Designing an antibody against signal peptidase I

The target is signal peptidase I from Candidatus Spechtbacteria, possibly a single domain of it: MAWKLSPIFKYTVRGNSMEPTFFEGDSVIVNRLAYLFKKPKKNDVIILKYPKNKKREIMKRIQRVTHKSYFLVGDNVIQSTDSRHFGLVQKESIIGKVTEN

The starting antibody Fv, numbered sequentially along its heavy (H:) and light (L:) chains, with unprefixed residues belonging to the target: VH: EVQLQESGPSLVKPSQTLSLTCSVTGDSISSGAWSWIRKFPGNKLEYMGYIKLFGRTSYHPSLKSRISITRDTSKNQYYLQLNSVTTEDTATYYCASVLDFVWGAGTTVTVSS VL: DIVLTQSPATLSVTPGDSVSLSCRASQSVLRNLHWYQQKSHESPRLLIKYASILESGIPSRFSGSGSGTDFTLSINSVETEDFGMYFCQQQRRRPFTFGGGTKLEIK

Modelled complex:
Amino acid sequence: MAWKLSPIFKYTVRGNSMEPTFFEGDSVIVNRLAYLFKKPKKNDVIILKYPKNKKREIMKRIQRVTHKSYFLVGDNVIQSTDSRHFGLVQKESIIGKVTEN
Amino acid sequence: EVQLQESGPSLVKPSQTLSLTCSVTGDSISSGAWSWIRKFPGNKLEYMGYIKLFGRTSYHPSLKSRISITRDTSKNQYYLQLNSVTTEDTATYYCASVLDFVWGAGTTVTVSS
Amino acid sequence: DIVLTQSPATLSVTPGDSVSLSCRASQSVLRNLHWYQQKSHESPRLLIKYASILESGIPSRFSGSGSGTDFTLSINSVETEDFGMYFCQQQRRRPFTFGGGTKLEIK
């Protein structure tokens, strides 16, 4: 539980990986607490720590759930670095669920 | 497999509102992006707009003052309203999924007195 | 708006011919360019997505190439079922736009 951080925050989309769903500069609302009592599921759009640089946050869609691990894909399949490149991610890497924009 | 089907009137009088329904099966409309596209006589296609996560919309600028795309996720349907139609709005109207590239069968709407 | 210019407007061929259809964008769309086929009285069918990715179930005689502003749809050995309209579509910049189409017809 991250009580020192806002449970809800605004995220500004960076890059092209979620086009045409989200374009760079789009603002979304992220719920850090979305998965306290519910498991992430297919088609959720999430913010996560980038596996190759944990200081960077990225947005991806859950394409598949496999034994508490998540296969992520950007909606812009040709312009996205995602689980096709860095593999499955764990729930602990997930910062929150996109719930509004 | 995603399937889409348009329904609504085939004839609308000028100055009235054109209202169409797209019924979607095989996927939930709450998680994707869902569009309306029309084809004019003469084979010109126009991307009218779409509705995406949380009901946010994007409309073609030339239609922005007259178009509304809405949805009912409990019925898995989304809707087109086009106000103040003229004969220039005569077209075949398609609903289509943005991310899966699947189109409905289309419904032809004639705007005439 | 990004204008997509398709050429030629009409292409008359005999079954067995190989053909190329052009789509040029007024500004770069990267690889966010898709190709559709539409036969008479049918809805459009996706052939190629993201410039070069063949859609599942589409015959391998169809292929796509290009990036940026210049794109080509190729049909190797046209079959009788291939006659109809072909449209390109971009999804890089809103509003999303279509090309004017190429009619592929029997000679």

All structures and binding outcomes here are computed, not measured.

Round 1 makes the substitutions H:F54T and H:L99A. What happens when H:Phe54, which lies against Val98, Thr99, Glu100 and Asn101, and H:Leu99, against Pro20 and Asp75, both shrink?

Prediction: The variant binds worse than the start. Threonine keeps only Asn101 and alanine only Pro20. The antibody shifts, gaining contacts with Phe23 but losing hydrogen bonds to Arg61 and Pro20. The smaller side chains probably cover too little surface.

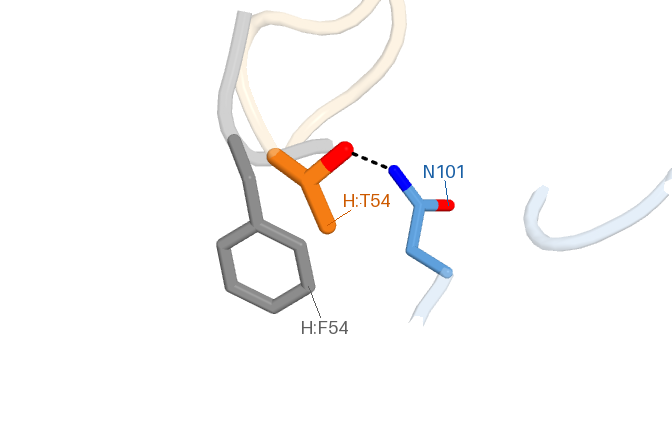
H:F54T beside Asn101, with the old binder overlaid on the new pose, the old side chain gray, the new orange and target residues blue. The close-ups each come from a single predicted structure, whose polar contacts are dashed; a bond that most other predictions lack is treated as absent in the text.

Round 2 combines H:S31V, H:R56A and H:L99Y. H:Ser31 touches Asn43 and makes a backbone hydrogen bond to Arg61, H:Arg56 meets Asn101, and H:Leu99 meets Pro20 and Asp75. How does the design respond?

Prediction: It binds far worse. No reliable placement on the target emerges, so the responsible substitution cannot be identified.

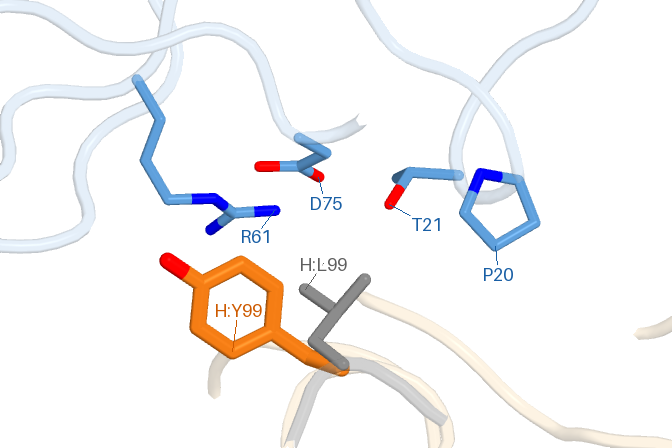
H:L99Y overlaid on the earlier pose, near Pro20, Thr21, Arg61 and Asp75.

Round 3 tries H:L99N, L:R31W and L:F96Y. What follows from replacing H:Leu99 and L:Phe96, which share Pro20, along with L:Arg31 on Ile78?

Prediction: Binding is again far worse, and the pose is uncertain. Adding polar groups around the nonpolar proline ring may be costly, though the bulky tryptophan could also contribute.

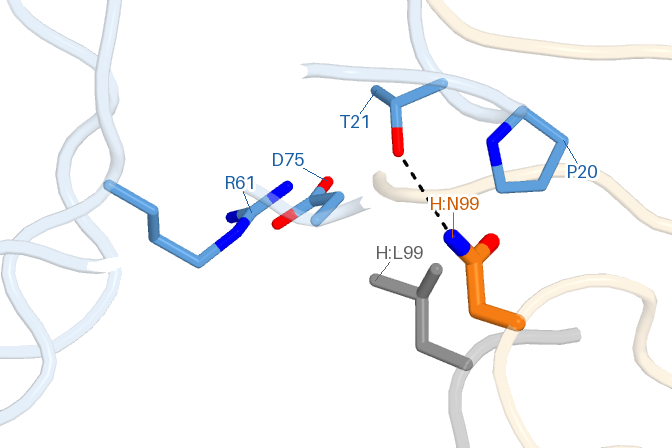
H:L99N with Pro20, Thr21, Arg61 and Asp75.

Round 4 brings H:Y50W and H:L53K to CDR-H2. H:Tyr50 hydrogen-bonds to the backbone of Pro20, and H:Leu53 rests on Val45. What do these substitutions do?

Prediction: This pair binds far worse, with no dependable pose. Tryptophan lacks the bonding hydroxyl, and lysine would bring a positive charge near Val45 and Arg61; either might be responsible.

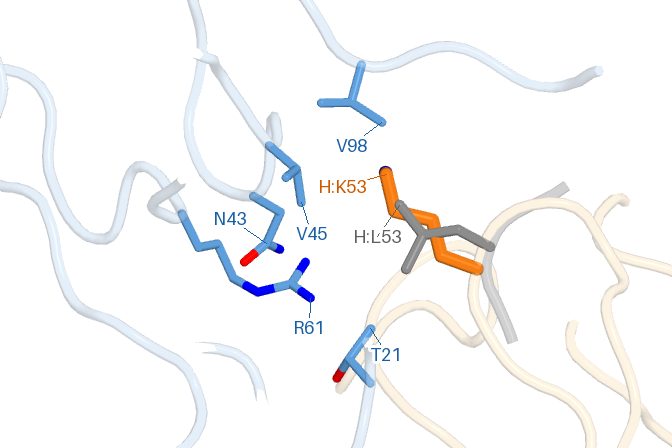
H:L53K with Thr21, Asn43, Val45, Arg61 and Val98.

Round 5 pairs L:R31K, at the Ile78 contact, with L:F96H, where phenylalanine covers Pro20 and Phe23. How do these similarly shaped replacements fare?

Prediction: They bind worse than the start. Lysine still reaches Ile78, but histidine only grazes Pro20, and the heavy chain loses its H:Ser31 contacts. A polar ring may suit this nonpolar patch poorly.

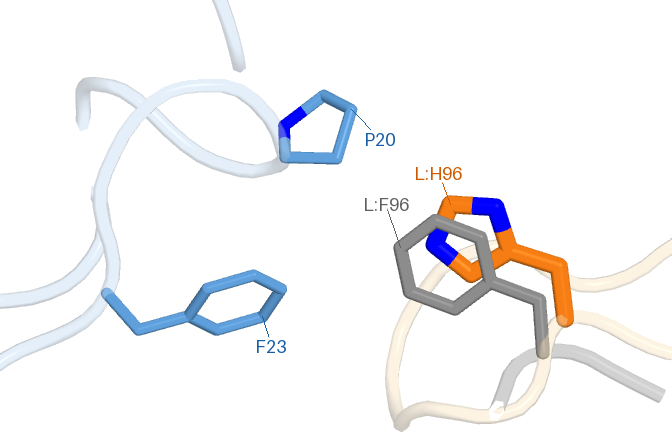
L:F96H with Pro20 and Phe23.

Round 6 joins H:L99A to L:R92I. What comes of trimming the leucine on Pro20 and Asp75 while replacing the arginine that forms a salt bridge with Glu19?

Prediction: The result binds far worse and has no trustworthy pose. Isoleucine cannot pair with the glutamate's charge, which plausibly compounds the loss of leucine's packing.

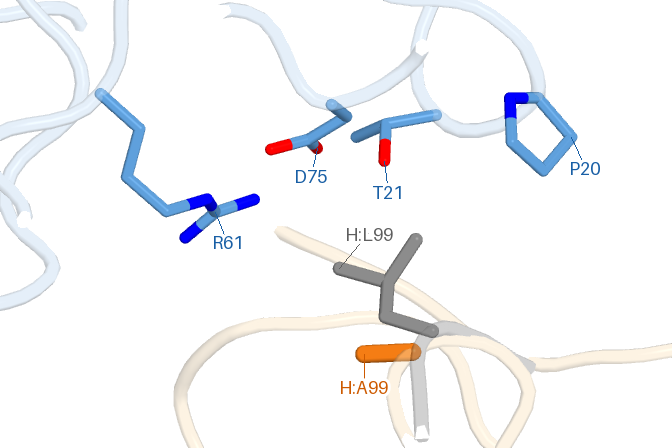
H:L99A overlaid on the earlier pose, near Pro20, Thr21, Arg61 and Asp75.

Round 7 introduces H:R56K, H:S58D and L:N32S. H:Arg56 rests on Asn101, H:Ser58 has no stable contact, and L:Asn32 skims Asn76, Ile78 and Gln79. What is the effect?

Prediction: The design binds better, and all three substitutions pass into the current lead. Lysine only brushes Asn101, serine brushes Asn76, and aspartate finds no lasting partner. H:Lys52 even loses its salt bridge with Asp26, so the contacts do not explain the gain.

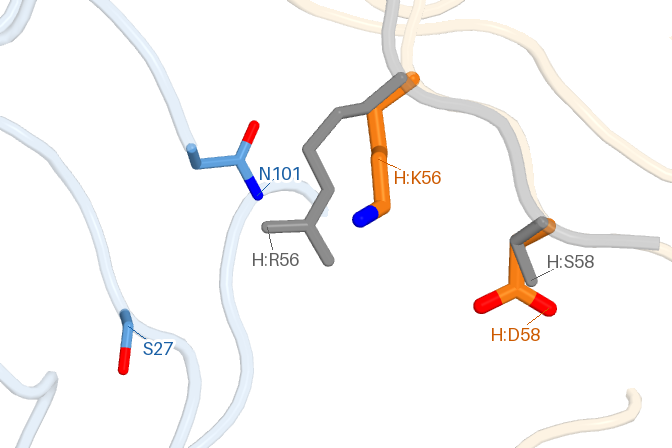
H:R56K and H:S58D with Ser27 and Asn101.

Round 8 tests H:S31L, H:L53F and H:L99Y. H:Ser31 meets Asn43 and Arg61, H:Leu53 now lies on Phe22 and Val45, and H:Leu99 on Pro20 and Asp75. What does more bulk do?

Prediction: The variant binds far worse than the current lead and cannot be placed with confidence. Crowding is plausible, as in round 2, which also enlarged H:Ser31 and H:Leu99.

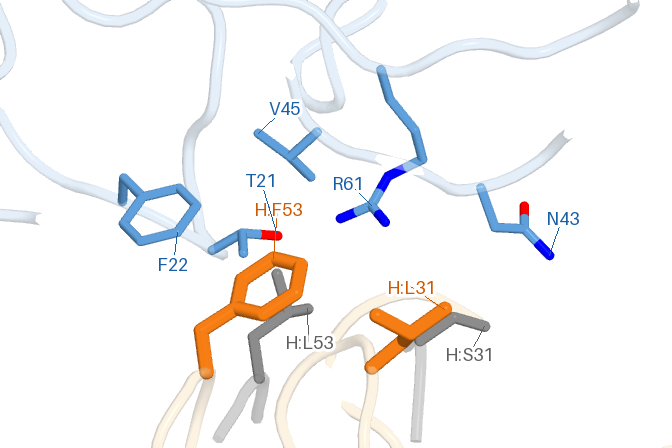
H:L53F and H:S31L with Thr21, Phe22, Asn43, Val45 and Arg61.

Round 9 makes H:A33V and H:K52N. H:Ala33 has no consistent contact, while H:Lys52 packs against Thr21 and hydrogen-bonds to its backbone. How does this pair compare?

Prediction: It binds better, and both substitutions join the current lead. Valine takes over the packing on Thr21, while asparagine hydrogen-bonds to Asn101. H:Phe54 gains Phe22 and L:Arg94 forms a salt bridge with Asp26, though H:Tyr50 loses its bond to Pro20. The two may be complementary, one filling space and the other supplying a polar link.

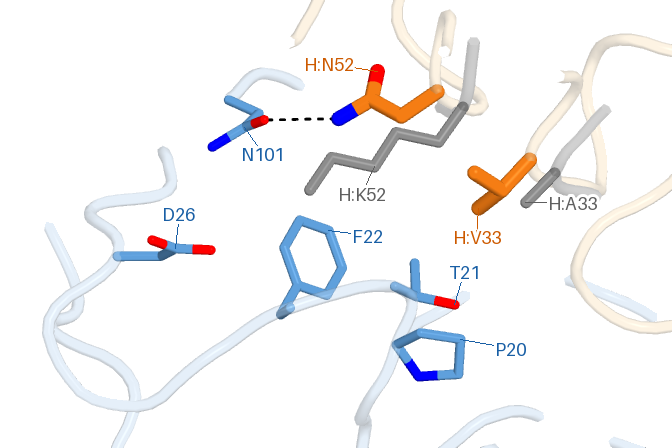
H:K52N and H:A33V with Pro20, Thr21, Phe22, Asp26 and Asn101.

Round 10 applies L:R31S and L:F96L. What happens with smaller residues in place of the arginine on Ile78 and the phenylalanine on Pro20 and Phe23?

Prediction: Binding is about the same, so the current lead stays. Serine just reaches Ile78, and leucine just reaches Phe23. Close packing here seems dispensable in this combination, perhaps because leucine remains nonpolar.

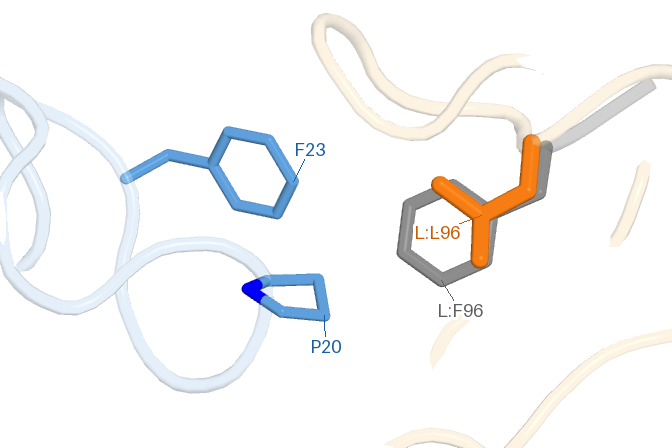
L:F96L with Pro20 and Phe23.

Round 11 tries L:R31H and L:Y50Q. L:Arg31 touches Ile78, and L:Tyr50 spans Val77 and Ile78. How does this target loop take the change?

Prediction: There is no clear difference, and neither substitution is kept. Both new residues contact Ile78. Histidine adds a hydrogen bond to Gln79, which may offset glutamine's loss of Val77.

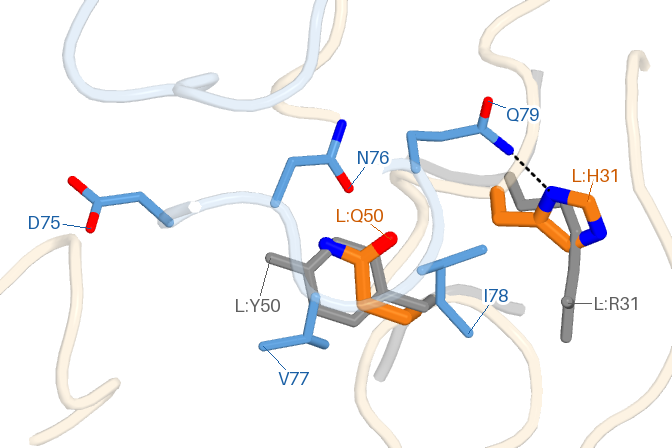
L:Y50Q and L:R31H with Asp75, Asn76, Val77, Ile78 and Gln79.

Round 12 combines L:Y50N and L:F96Y. What results from changing the rings that cover Val77 and Ile78, and Pro20 and Phe23, respectively?

Prediction: The design binds worse. Asparagine retains only Ile78 and tyrosine only Pro20. H:Asn52 and H:Lys56 turn to Thr21 and Asp26, and they and H:Phe54 all lose Asn101. That rearrangement may account for the decline.

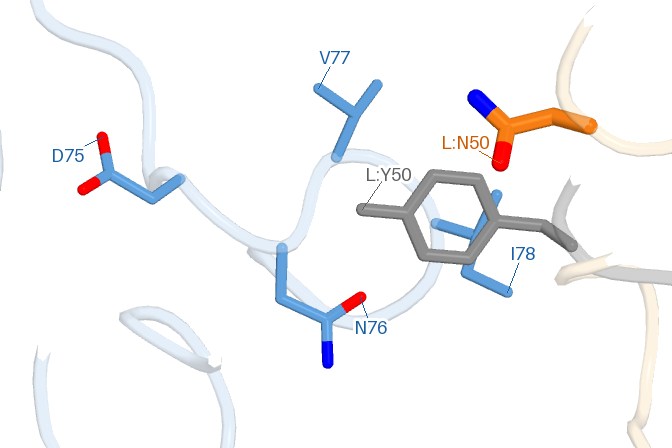
L:Y50N with Asp75, Asn76, Val77 and Ile78.

Round 13 makes H:L53M and H:V98M. H:Leu53 now only skims Thr21, Phe22, Val45 and Arg61, while H:Val98 sits on Pro20. What do longer, flexible side chains do?

Prediction: They bind worse than the current lead. The methionines pack on Val45 and Pro20, respectively, but H:Phe54 leaves Asn101. Their extra reach may displace a neighboring contact.

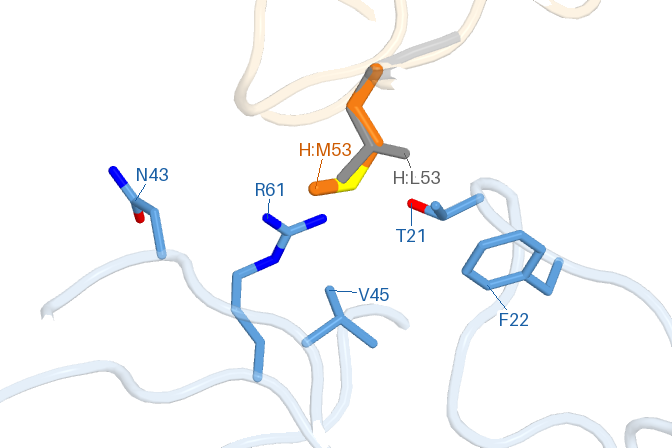
H:L53M with Thr21, Phe22, Asn43, Val45 and Arg61.

Round 14 puts H:L53I and H:V98W at the same sites. How do isoleucine for the lightly touching leucine and tryptophan for the valine on Pro20 compare?

Prediction: This variant binds far worse. Isoleucine settles on Thr21 and Phe22, but tryptophan hardly meets Pro20, and H:Asn52 and H:Phe54 lose Asn101. The large ring may not fit, although isoleucine could share the blame.

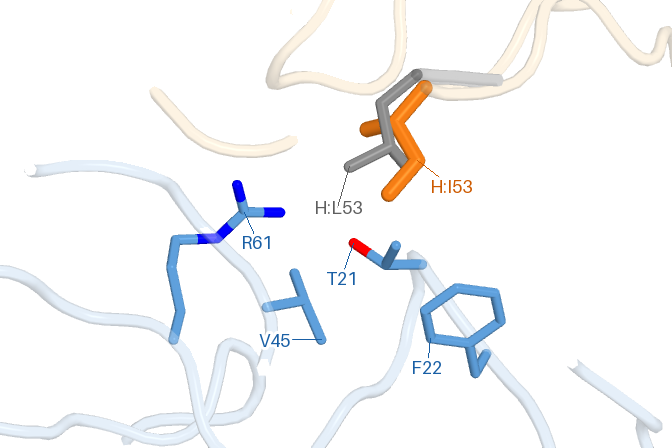
H:L53I with Thr21, Phe22, Val45 and Arg61.

Round 15 tests H:Y50S, H:F54Y and L:Y50L. H:Tyr50 brushes Pro20 and Phe23, H:Phe54 covers Phe22 and Val98 through Asn101, and L:Tyr50 covers Val77 and Ile78. What follows?

Prediction: Binding is worse. Serine has no stable contact, the new tyrosine gives up Val98 and Asn101, and leucine holds only Ile78. H:Arg71 gains a salt bridge with Glu100, apparently too little to compensate, since H:Asn52 and H:Lys56 also lose Asn101 and H:Leu99 loses Asp75.

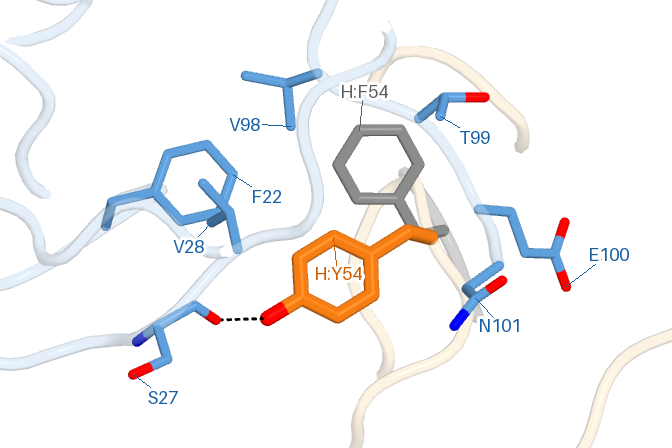
H:F54Y with Phe22, Ser27, Val28 and Val98 through Asn101.

Round 16 pairs H:L53V with H:K56R. What happens on shortening the leucine near Thr21, Phe22, Val45 and Arg61 and restoring arginine where lysine now packs on Asn101?

Prediction: The pair binds far worse. Valine makes only faint contacts and misses Val45, while arginine hydrogen-bonds to the backbone of Ser27. H:Asn52 and H:Phe54 lose Asn101, suggesting that the loop has moved unfavorably.

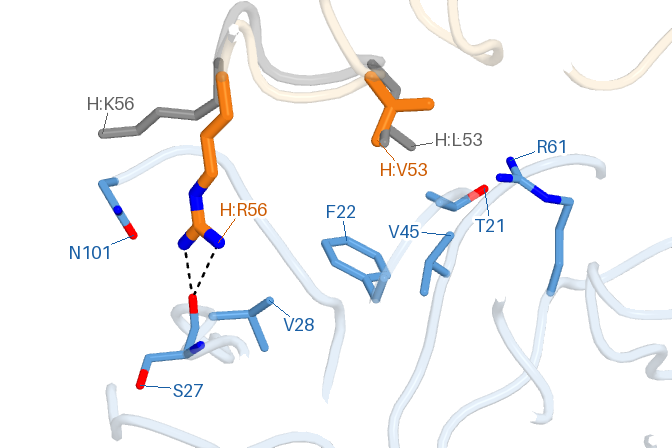
H:L53V and H:K56R with Thr21, Phe22, Ser27, Val28, Val45, Arg61 and Asn101.

Round 17 introduces H:K56N and L:L30N. H:Lys56 lies against Asn101, and L:Leu30 grazes Asn16. How does asparagine serve at both?

Prediction: The design binds worse. L:Asn30 brushes Asn16 and Gln79, but H:Asn56 has no lasting contact, and H:Asn52 and H:Phe54 again lose Asn101. Lysine's reach may help hold that cluster together.

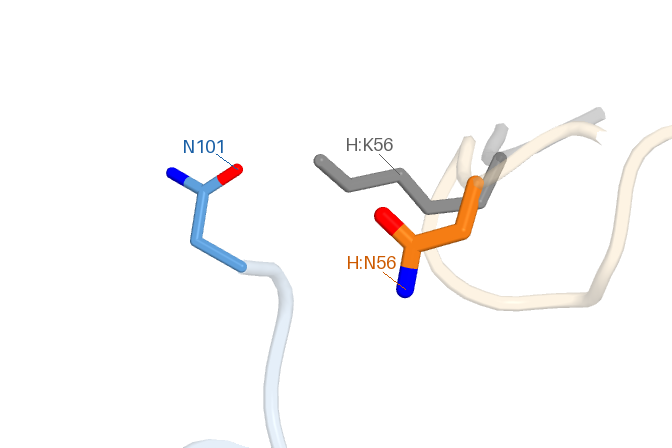
H:K56N with Asn101.

Round 18 makes H:D100S and L:R31S. H:Asp100 in CDR-H3 has no stable target contact, and L:Arg31 rests on Ile78. What does exchanging both charges for serine do?

Prediction: The variant binds better and becomes the current lead. H:Ser100 makes no steady contact and L:Ser31 only skims Ile78, so contacts offer no explanation. L:R31S also appeared in the neutral round 10, which hints at H:D100S, but neither is tested alone.

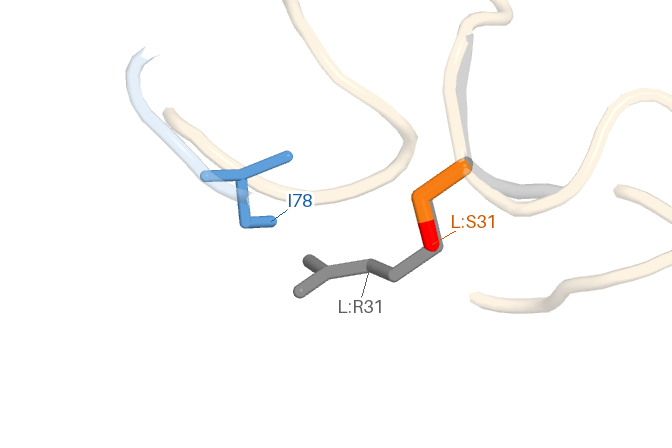
L:R31S with Ile78.

The best design overall carries H:A33V, H:K52N, H:R56K, H:S58D, H:D100S, L:R31S and L:N32S. It has a confidently modelled interface and is predicted to bind far better than the start.

Its sequence is: VH: EVQLQESGPSLVKPSQTLSLTCSVTGDSISSGVWSWIRKFPGNKLEYMGYINLFGKTDYHPSLKSRISITRDTSKNQYYLQLNSVTTEDTATYYCASVLSFVWGAGTTVTVSS VL: DIVLTQSPATLSVTPGDSVSLSCRASQSVLSSLHWYQQKSHESPRLLIKYASILESGIPSRFSGSGSGTDFTLSINSVETEDFGMYFCQQQRRRPFTFGGGTKLEIK

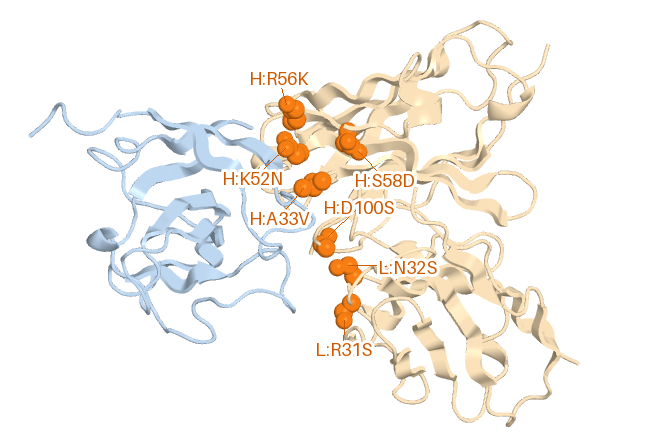
The whole final complex, with the target pale blue, the binder pale orange and side chains that differ from the start as orange spheres.

What does this target want from a binder? The predictions favor nonpolar side chains of moderate size around Pro20, Thr21 and Phe23, supplied by H:Val33, H:Val98, H:Leu99 and L:Phe96. They favor H:Phe54 across Phe22 and Val98 through Asn101, with H:Asn52 hydrogen-bonding to Asn101 and H:Lys56 alongside. Small H:Ser31 meets Asn43 and Arg61, L:Tyr50 covers Val77 and Ile78, and the positive L:Arg92 and L:Arg94 pair with Glu19 and Asp26. L:31 accepts several kinds of side chain.

The predictions disfavor replacing H:Leu99 or H:Leu53, enlarging H:Ser31 or H:Val98, putting a polar ring at L:96, and loosening the hold on Asn101, even in exchange for new bonds elsewhere. Because every round changes several residues, these preferences are inferred from combinations.